User: How can a binder cover a greasy patch bordered by charged and polar groups? My target is an IS3 family transposase from Bacilli, and my binder is a 92-residue minibinder.

Target sequence: MRNVELYQTISSLHEEKNYSITQLCQLAGIARSSYYKWVKWQPSKKEMANRKLAKEIKKKYDSKKGAIGYRQIRMQINRKLKKQYSRNRYYRLMKAIGIKAVIKKSVPLI

Starting binder: SSGKMNALVAPFAKEKKALQAKIAALDKKMDAILEDYDRKEDEEKDEEKAKERRERAERQLEKLFKKRFALEAELKAAFRRLIDEVDALPKQ

A model of the two together, with the target as the first chain:
Amino acid sequence: MRNVELYQTISSLHEEKNYSITQLCQLAGIARSSYYKWVKWQPSKKEMANRKLAKEIKKKYDSKKGAIGYRQIRMQINRKLKKQYSRNRYYRLMKAIGIKAVIKKSVPLI
Amino acid sequence: SSGKMNALVAPFAKEKKALQAKIAALDKKMDAILEDYDRKEDEEKDEEKAKERRERAERQLEKLFKKRFALEAELKAAFRRLIDEVDALPKQ
Repeated sequence: MRNVELYQTISSLHEEKNYSITQLCQLAGIARSSYYKWVKWQPSKKEMANRKLAKEIKKKYDSKKGAIGYRQIRMQINRKLKKQYSRNRYYRLMKAIGIKAVIKKSVPLI
Repeated sequence: SSGKMNALVAPFAKEKKALQAKIAALDKKMDAILEDYDRKEDEEKDEEKAKERRERAERQLEKLFKKRFALEAELKAAFRRLIDEVDALPKQ
């Protein structure tokens, strides 16, 4: 996800000020096709992957009665699914489904 | 003009490369901390020592996350400045 910060900024500038996507990509030094692949992939592919991953996170969290943090969840689920999902993805999903990320709080949930 | 636009883009391209390299280096460090912590967590049987190790890893990761978010903001701001500068060029 090398250029994600730039893709996000291009999308925001287009929406905020109606700048041309083509011109923004040219100035950022990224391919317009890469931008649109990111746009297309993000809505459907990320949604499907996030749905599956959120189910696994919730299952693991509930089986430990909330006494498990994002580190353990990431380790076990990445190993189970044979994936290398990023820390940020786990962190955002745990926050979105109402599970506090242990990395920001050390207080036991029990 | 094309020459003036290139003079604005070249400094941005250099800053983009430098900031992206710093972000990649931080991501590598954070992955190493997580891998080291995950490897050692199952070995520690003392609950107090396990808590101390967890809290230390969390502080290290939080520090790096803060640096990463600052670099992300810097990259986004640099691009927005480029756009503002291009917008300020005289039109013909």

Advisor: It has to bury hydrocarbon while finding partners for the polar groups nearby. Here Phe79 and Ile83, on the binder's second helix, lie against the target's Leu13, Leu24 and Leu27, while binder Arg68 and Arg80 pair with target Glu5 and Glu16. The structures and the shifts in binding are all computed by a model, not measured.

User: What happens with Lys16Phe, Gln20Asn, Asp38Val and Glu58Met in the binder?

Advisor: The modelled interaction gets far weaker, and the variant cannot be placed reliably. On the first helix, Lys16 had hydrogen bonded to the target's backbone at Ala28 and Gly29, and Gln20 to its Arg2 and Asn3. Phenylalanine cannot donate such bonds and asparagine has less reach, which may explain the loss.

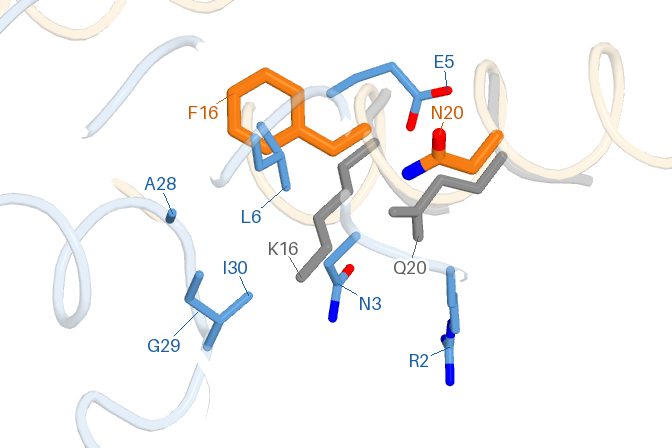
Lys16Phe and Gln20Asn are laid onto the earlier pose near target Asn3, Ala28 and Gly29, with old side chains gray, new ones orange and target residues blue. Each close-up shows one of several predicted models, with close polar atoms joined by dashes; a bond that most other predictions lack is treated as absent in the text.

User: And Tyr37Trp, Leu61Met and Leu82Phe?

Advisor: These are predicted to be severely damaging, leaving no trustworthy pose. Only Leu82, on the second helix, had a steady partner, the target's Leu27. A ring may crowd that spot, but the other changes cannot be ruled out.

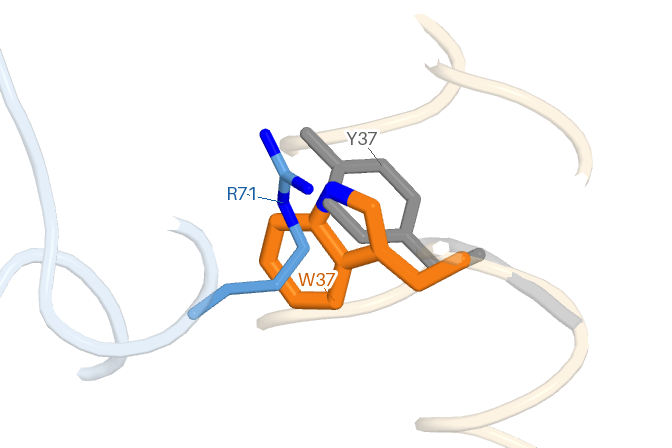
Tyr37Trp is laid onto the earlier pose near target Arg71.

User: What about Lys17Asn, Gln20Glu and Tyr37His, all on the first helix?

Advisor: Modelled binding falls sharply, and the placement is uncertain. Of these residues, only Gln20 had engaged the target consistently. Glutamate keeps its size but trades a hydrogen bond donor for a negative charge, perhaps a poor match for the target's Arg2 backbone and Asn3.

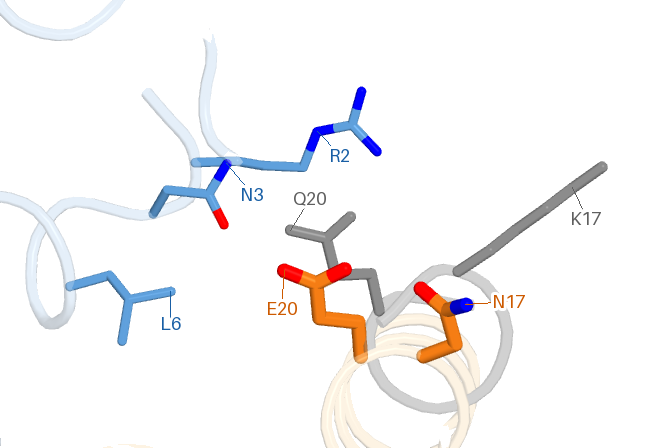
Gln20Glu and Lys17Asn appear with target Arg2, Asn3 and Leu6.

User: How do Ile23Met and Asp38Met fare on that same helix?

Advisor: The modelled interaction gets stronger, making this the best design so far. Neither position had a steady partner. Now Met38 rests against the target's Tyr70 and Tyr91, plausibly because a flexible nonpolar chain suits aromatic faces, while Met23 grazes its Glu5. The binder also shifts, bringing Asp31 to target Tyr91 and Lys95, and Leu34 to that same lysine.

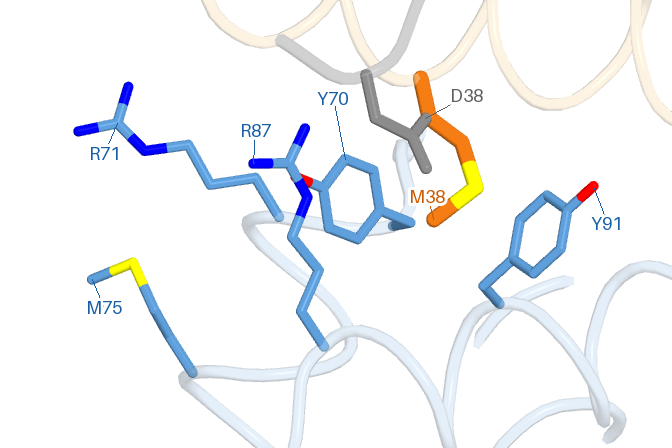
Asp38Met is shown among target Tyr70, Arg87 and Tyr91.

User: Building on that, what do Phe12Glu, Arg54Asn and Glu62Gln do?

Advisor: They are predicted to be very damaging, and no dependable pose emerges. Phe12 had covered the target's Ala28, where a charge is probably unwelcome. On the second helix, Arg54 had lain along target Gly66 to Ile68, bonding to the backbone, and Glu62 had met target Val102. Any of these changes could contribute.

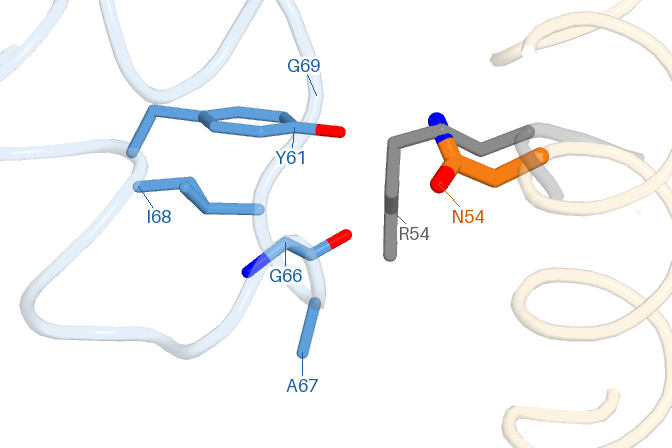
Arg54Asn is laid onto the earlier pose beside target Gly66, Ala67 and Ile68.

User: And Lys16Glu, Glu58Met, Arg68Lys and Leu75Val?

Advisor: The modelled interaction gets weaker. Glu16 still touches the target's Leu6 but lacks lysine's backbone hydrogen bonds, and Met58 gives up a hydrogen bond to target Tyr61. Lys68 loses the salt bridge to target Glu5, suggesting that positive charge alone does not replace arginine's reach. Val75 stays against target Leu6.

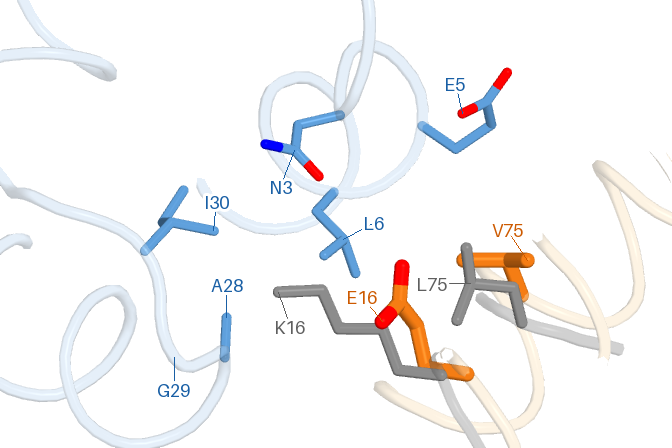
Lys16Glu and Leu75Val appear with target Glu5, Leu6, Ala28 and Gly29.

User: What comes of Asp31His, Met38Leu, Glu41Thr and Lys76Glu?

Advisor: Predicted binding is much weaker, with no reliable arrangement to inspect. Asp31 had paired with the target's Lys95, Met38 had met its tyrosines, and Glu41 had bonded to its backbone at Gly69 and Tyr70. Lys76 had lain against target Glu5, so reversing its charge may add repulsion.

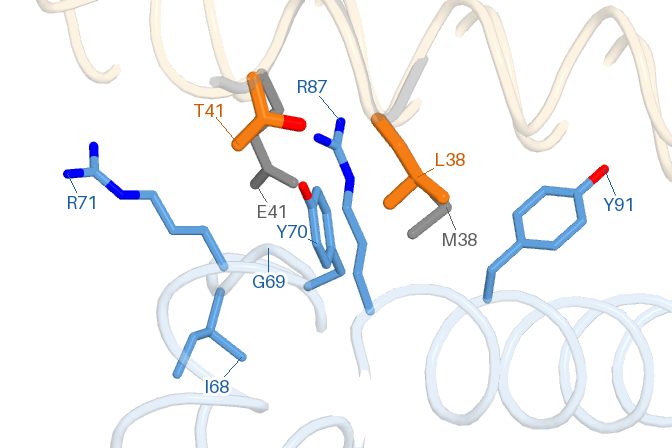
Met38Leu and Glu41Thr are laid onto the earlier pose near target Gly69, Tyr70 and Tyr91.

User: How about Leu34Asp, Glu72Ser and Ile83Val?

Advisor: This variant is predicted to be advantageous and becomes the best design so far. Ser72 replaces a like-charge encounter with the target's Glu5 by a hydrogen bond. As the pose shifts, binder position 34 leaves target Tyr91 and Lys95 for salt bridges with target Arg74 and Arg87. Better charge matching may outweigh the losses: Val83 no longer reaches target Leu27, and Asp31 lets go of its partners.

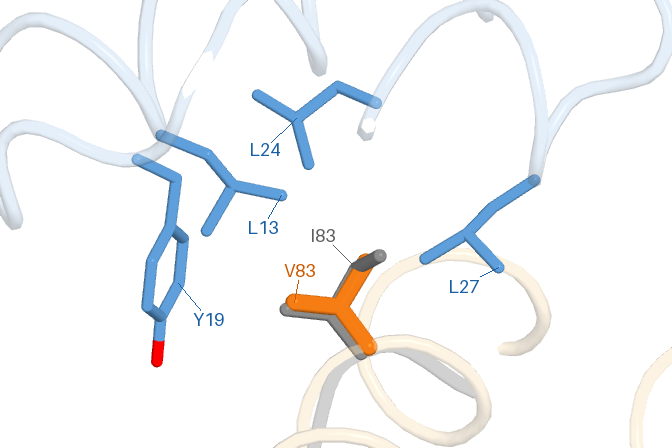
Ile83Val is shown with target Leu13, Tyr19, Leu24 and Leu27, the old binder laid onto the new pose.

User: From there, what do Phe12Tyr and Ala70Lys do?

Advisor: They greatly weaken the modelled interaction. Phe12 had sat against the target's Ala28, whereas Tyr12 only skims that residue and the neighbouring leucines. The added hydroxyl may fit poorly in this nonpolar spot. Binder position 70 has no steady partner either way, though an indirect effect is possible.

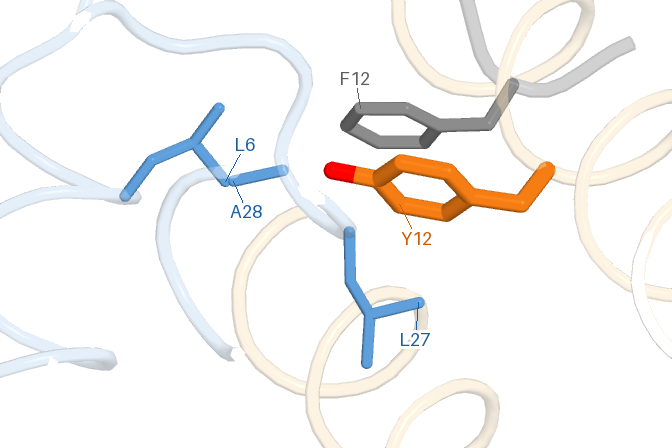
Phe12Tyr appears with target Leu6, Leu27 and Ala28.

User: And Arg68Leu with Arg80Gln, on the second helix?

Advisor: The pair is predicted to be highly damaging. The salt bridges to target Glu5 and Glu16 disappear, and Phe79 loses touch with target Leu13. New contacts elsewhere, including binder Asp27 with target Arg2, do not compensate, so the acidic border seems to favor arginine partners.

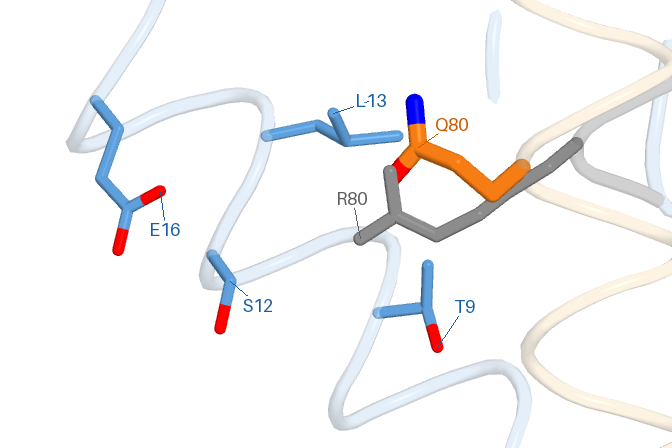
Arg80Gln is shown beside target Thr9, Ser12, Leu13 and Glu16.

User: What about Met5Glu, Glu41Asp, Glu47Asp and Glu58Leu?

Advisor: The modelled interaction strengthens, and this is now the best design so far. Glu41 had only brushed the target's Gln72, but the shorter Asp41 hydrogen bonds to its Arg71 backbone. In the shifted pose, Tyr37 and Met38 meet target Tyr70, and Asp34 meets target Tyr91. The binder's new Glu5 keeps methionine's contact with target Leu27, while Leu58 and the loop residue Asp47 have no steady partners. The first helix may simply sit better, though no single change can be credited.

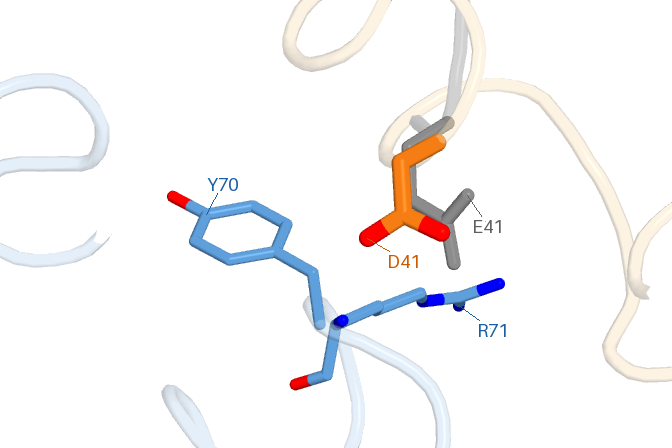
Glu41Asp appears with target Tyr70 and Arg71, the old binder laid onto the new pose.

User: How does that design respond to Arg54Glu and Phe65Asn?

Advisor: Its predicted binding weakens. Arg54 had rested on the target's Gly69 and Phe65 on its Ile99, and neither replacement holds a contact. Shorter polar side chains probably cannot span the gap from the second helix. The pose also moves, costing some first-helix contacts with the target's tyrosines.

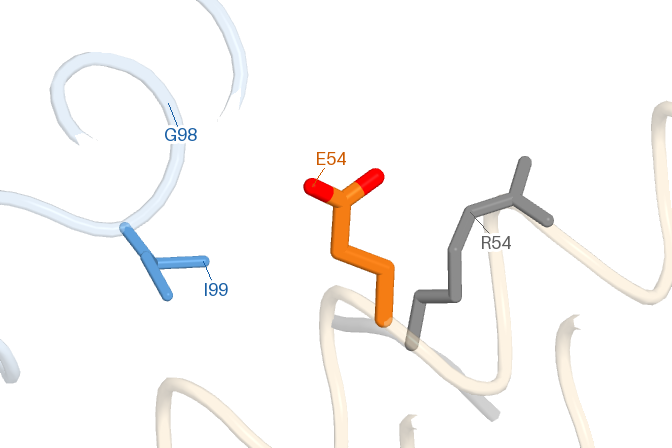
Arg54Glu is shown with target Gly98 and Ile99, the old binder laid onto the new pose.

User: And Ile33Val, Asp34Glu, Tyr37Phe and Lys51Gln?

Advisor: These are predicted to be tolerated, with no real gain, so they are not kept. Binder position 34 trades the target's Tyr91 for a salt bridge with its Lys95, and the ring at position 37 moves from target Tyr70 to Tyr91. The exchanges may roughly cancel. Val33 and Gln51, like their predecessors, make no steady contact.

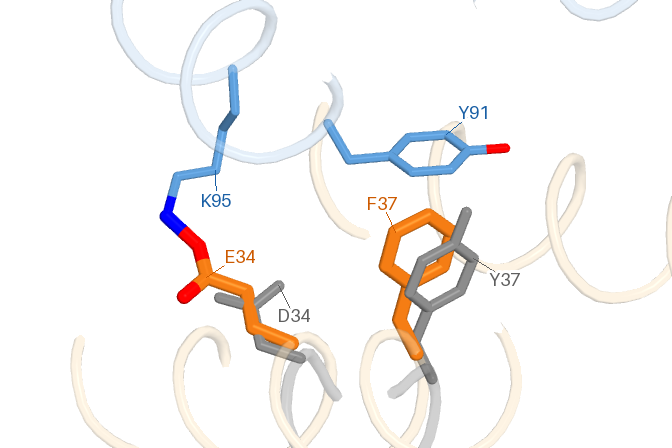
Asp34Glu and Tyr37Phe appear with target Tyr91 and Lys95, the old binder laid onto the new pose.

User: What do Asp34His and Phe79Met give?

Advisor: The modelled interaction gets much weaker. In the greasy patch, Met79 fails to reach the target's Leu13 and Leu27, suggesting that a thin chain cannot fill the space of a broad ring. His34 gains a hydrogen bond to target Tyr70, but the binder moves and Met38 leaves the target's tyrosines, so either change may be responsible.

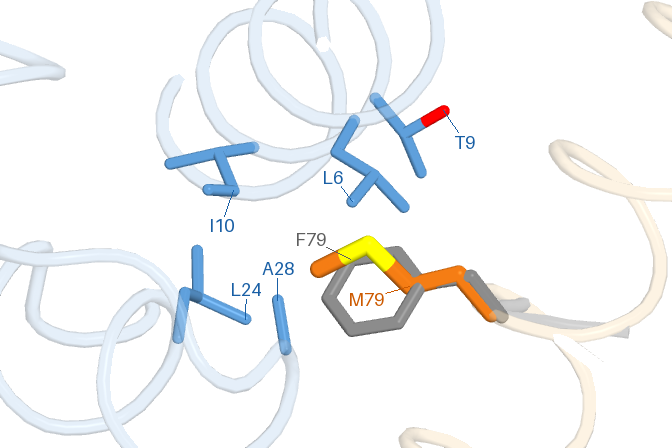
Phe79Met is shown among target Leu6, Thr9, Ile10, Leu24 and Ala28, the old binder laid onto the new pose.

User: How about Asp31Asn and Met38Ile, with Lys45Arg and Asp46Arg in the loop?

Advisor: Predicted binding is about level, and the best design so far stands. Ile38 touches the target's Asn88 in place of its Tyr70, Arg87 and Tyr91. Binder Asp34 and Tyr37 lose their tyrosine partners, and Arg45 approaches the like-charged target Arg74. The contacts do not explain why this costs so little.

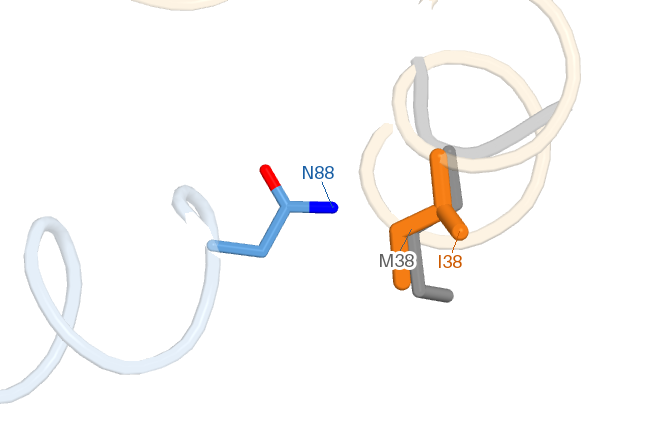
Met38Ile appears beside target Asn88, the old binder laid onto the new pose.

User: And Lys16Tyr, Phe65Leu and Phe69Leu?

Advisor: This variant is predicted to be damaging. Tyr16 bonds to the target's Asn3 instead of its Ala28 and Gly29 backbone, and Leu65 falls short of target Ile99. Binder position 69 has no steady partner before or after. As the pose shifts, Gln20 loses target Asn3 and Phe12 loses target Ala28, so the new bond may come at the expense of its neighbours.

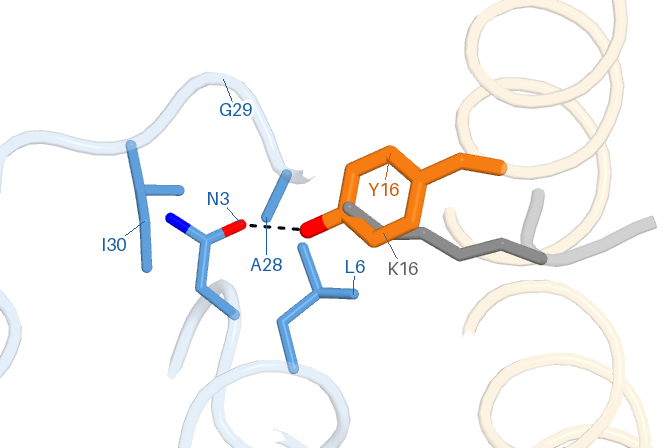
Lys16Tyr is shown with target Asn3, Leu6, Ala28 and Gly29.

User: Which design comes out best overall?

Advisor: It is the one carrying Met5Glu, Ile23Met, Leu34Asp, Asp38Met, Glu41Asp, Glu47Asp, Glu58Leu, Glu72Ser and Ile83Val. Its modelled interaction is far stronger than the starting binder's, and its interface is predicted with confidence.

Final binder: SSGKENALVAPFAKEKKALQAKMAALDKKMDAIDEDYMRKDDEEKDDEKAKERRERALRQLEKLFKKRFALSAELKAAFRRLVDEVDALPKQ

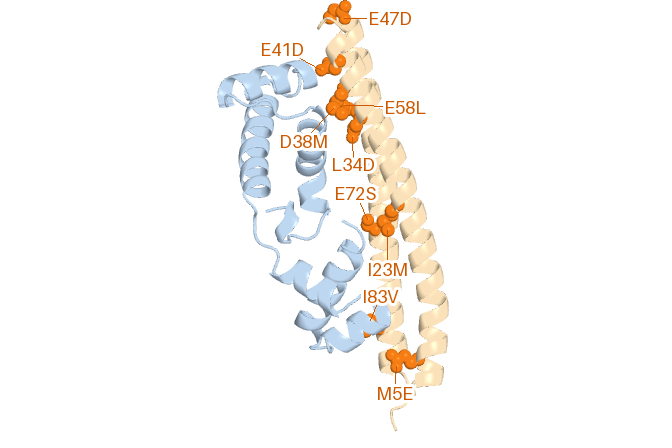
The whole final complex shows the target in pale blue and the binder in pale orange, with side chains that differ from the start as orange spheres.

User: So what does this target want from a binder?

Advisor: The predictions favor a nonpolar core with a well-matched polar border, although the changes come in groups, so each position's role is an inference. The core is binder Phe79, supported by Phe12 and the aliphatic Leu75, Leu82, Val83 and Val86. Around it, they favor Arg68 and Arg80 facing the target's glutamates, a small neutral hydrogen bond donor at position 72, and Lys16 and Gln20 bonding to the target's backbone and Asn3.

The region around target Tyr70, Arg87 and Tyr91 seems more forgiving. It suits a nonpolar side chain at binder position 38 flanked by acids at 34, 41 and 42, while the large Arg54 and Phe65 reach target Gly69 and Ile99.

The predictions argue against adding polarity at binder position 12, removing the rings at 65 or 79, replacing Lys16, Gln20 or the contacting arginines, and placing acids beside the target's Glu5.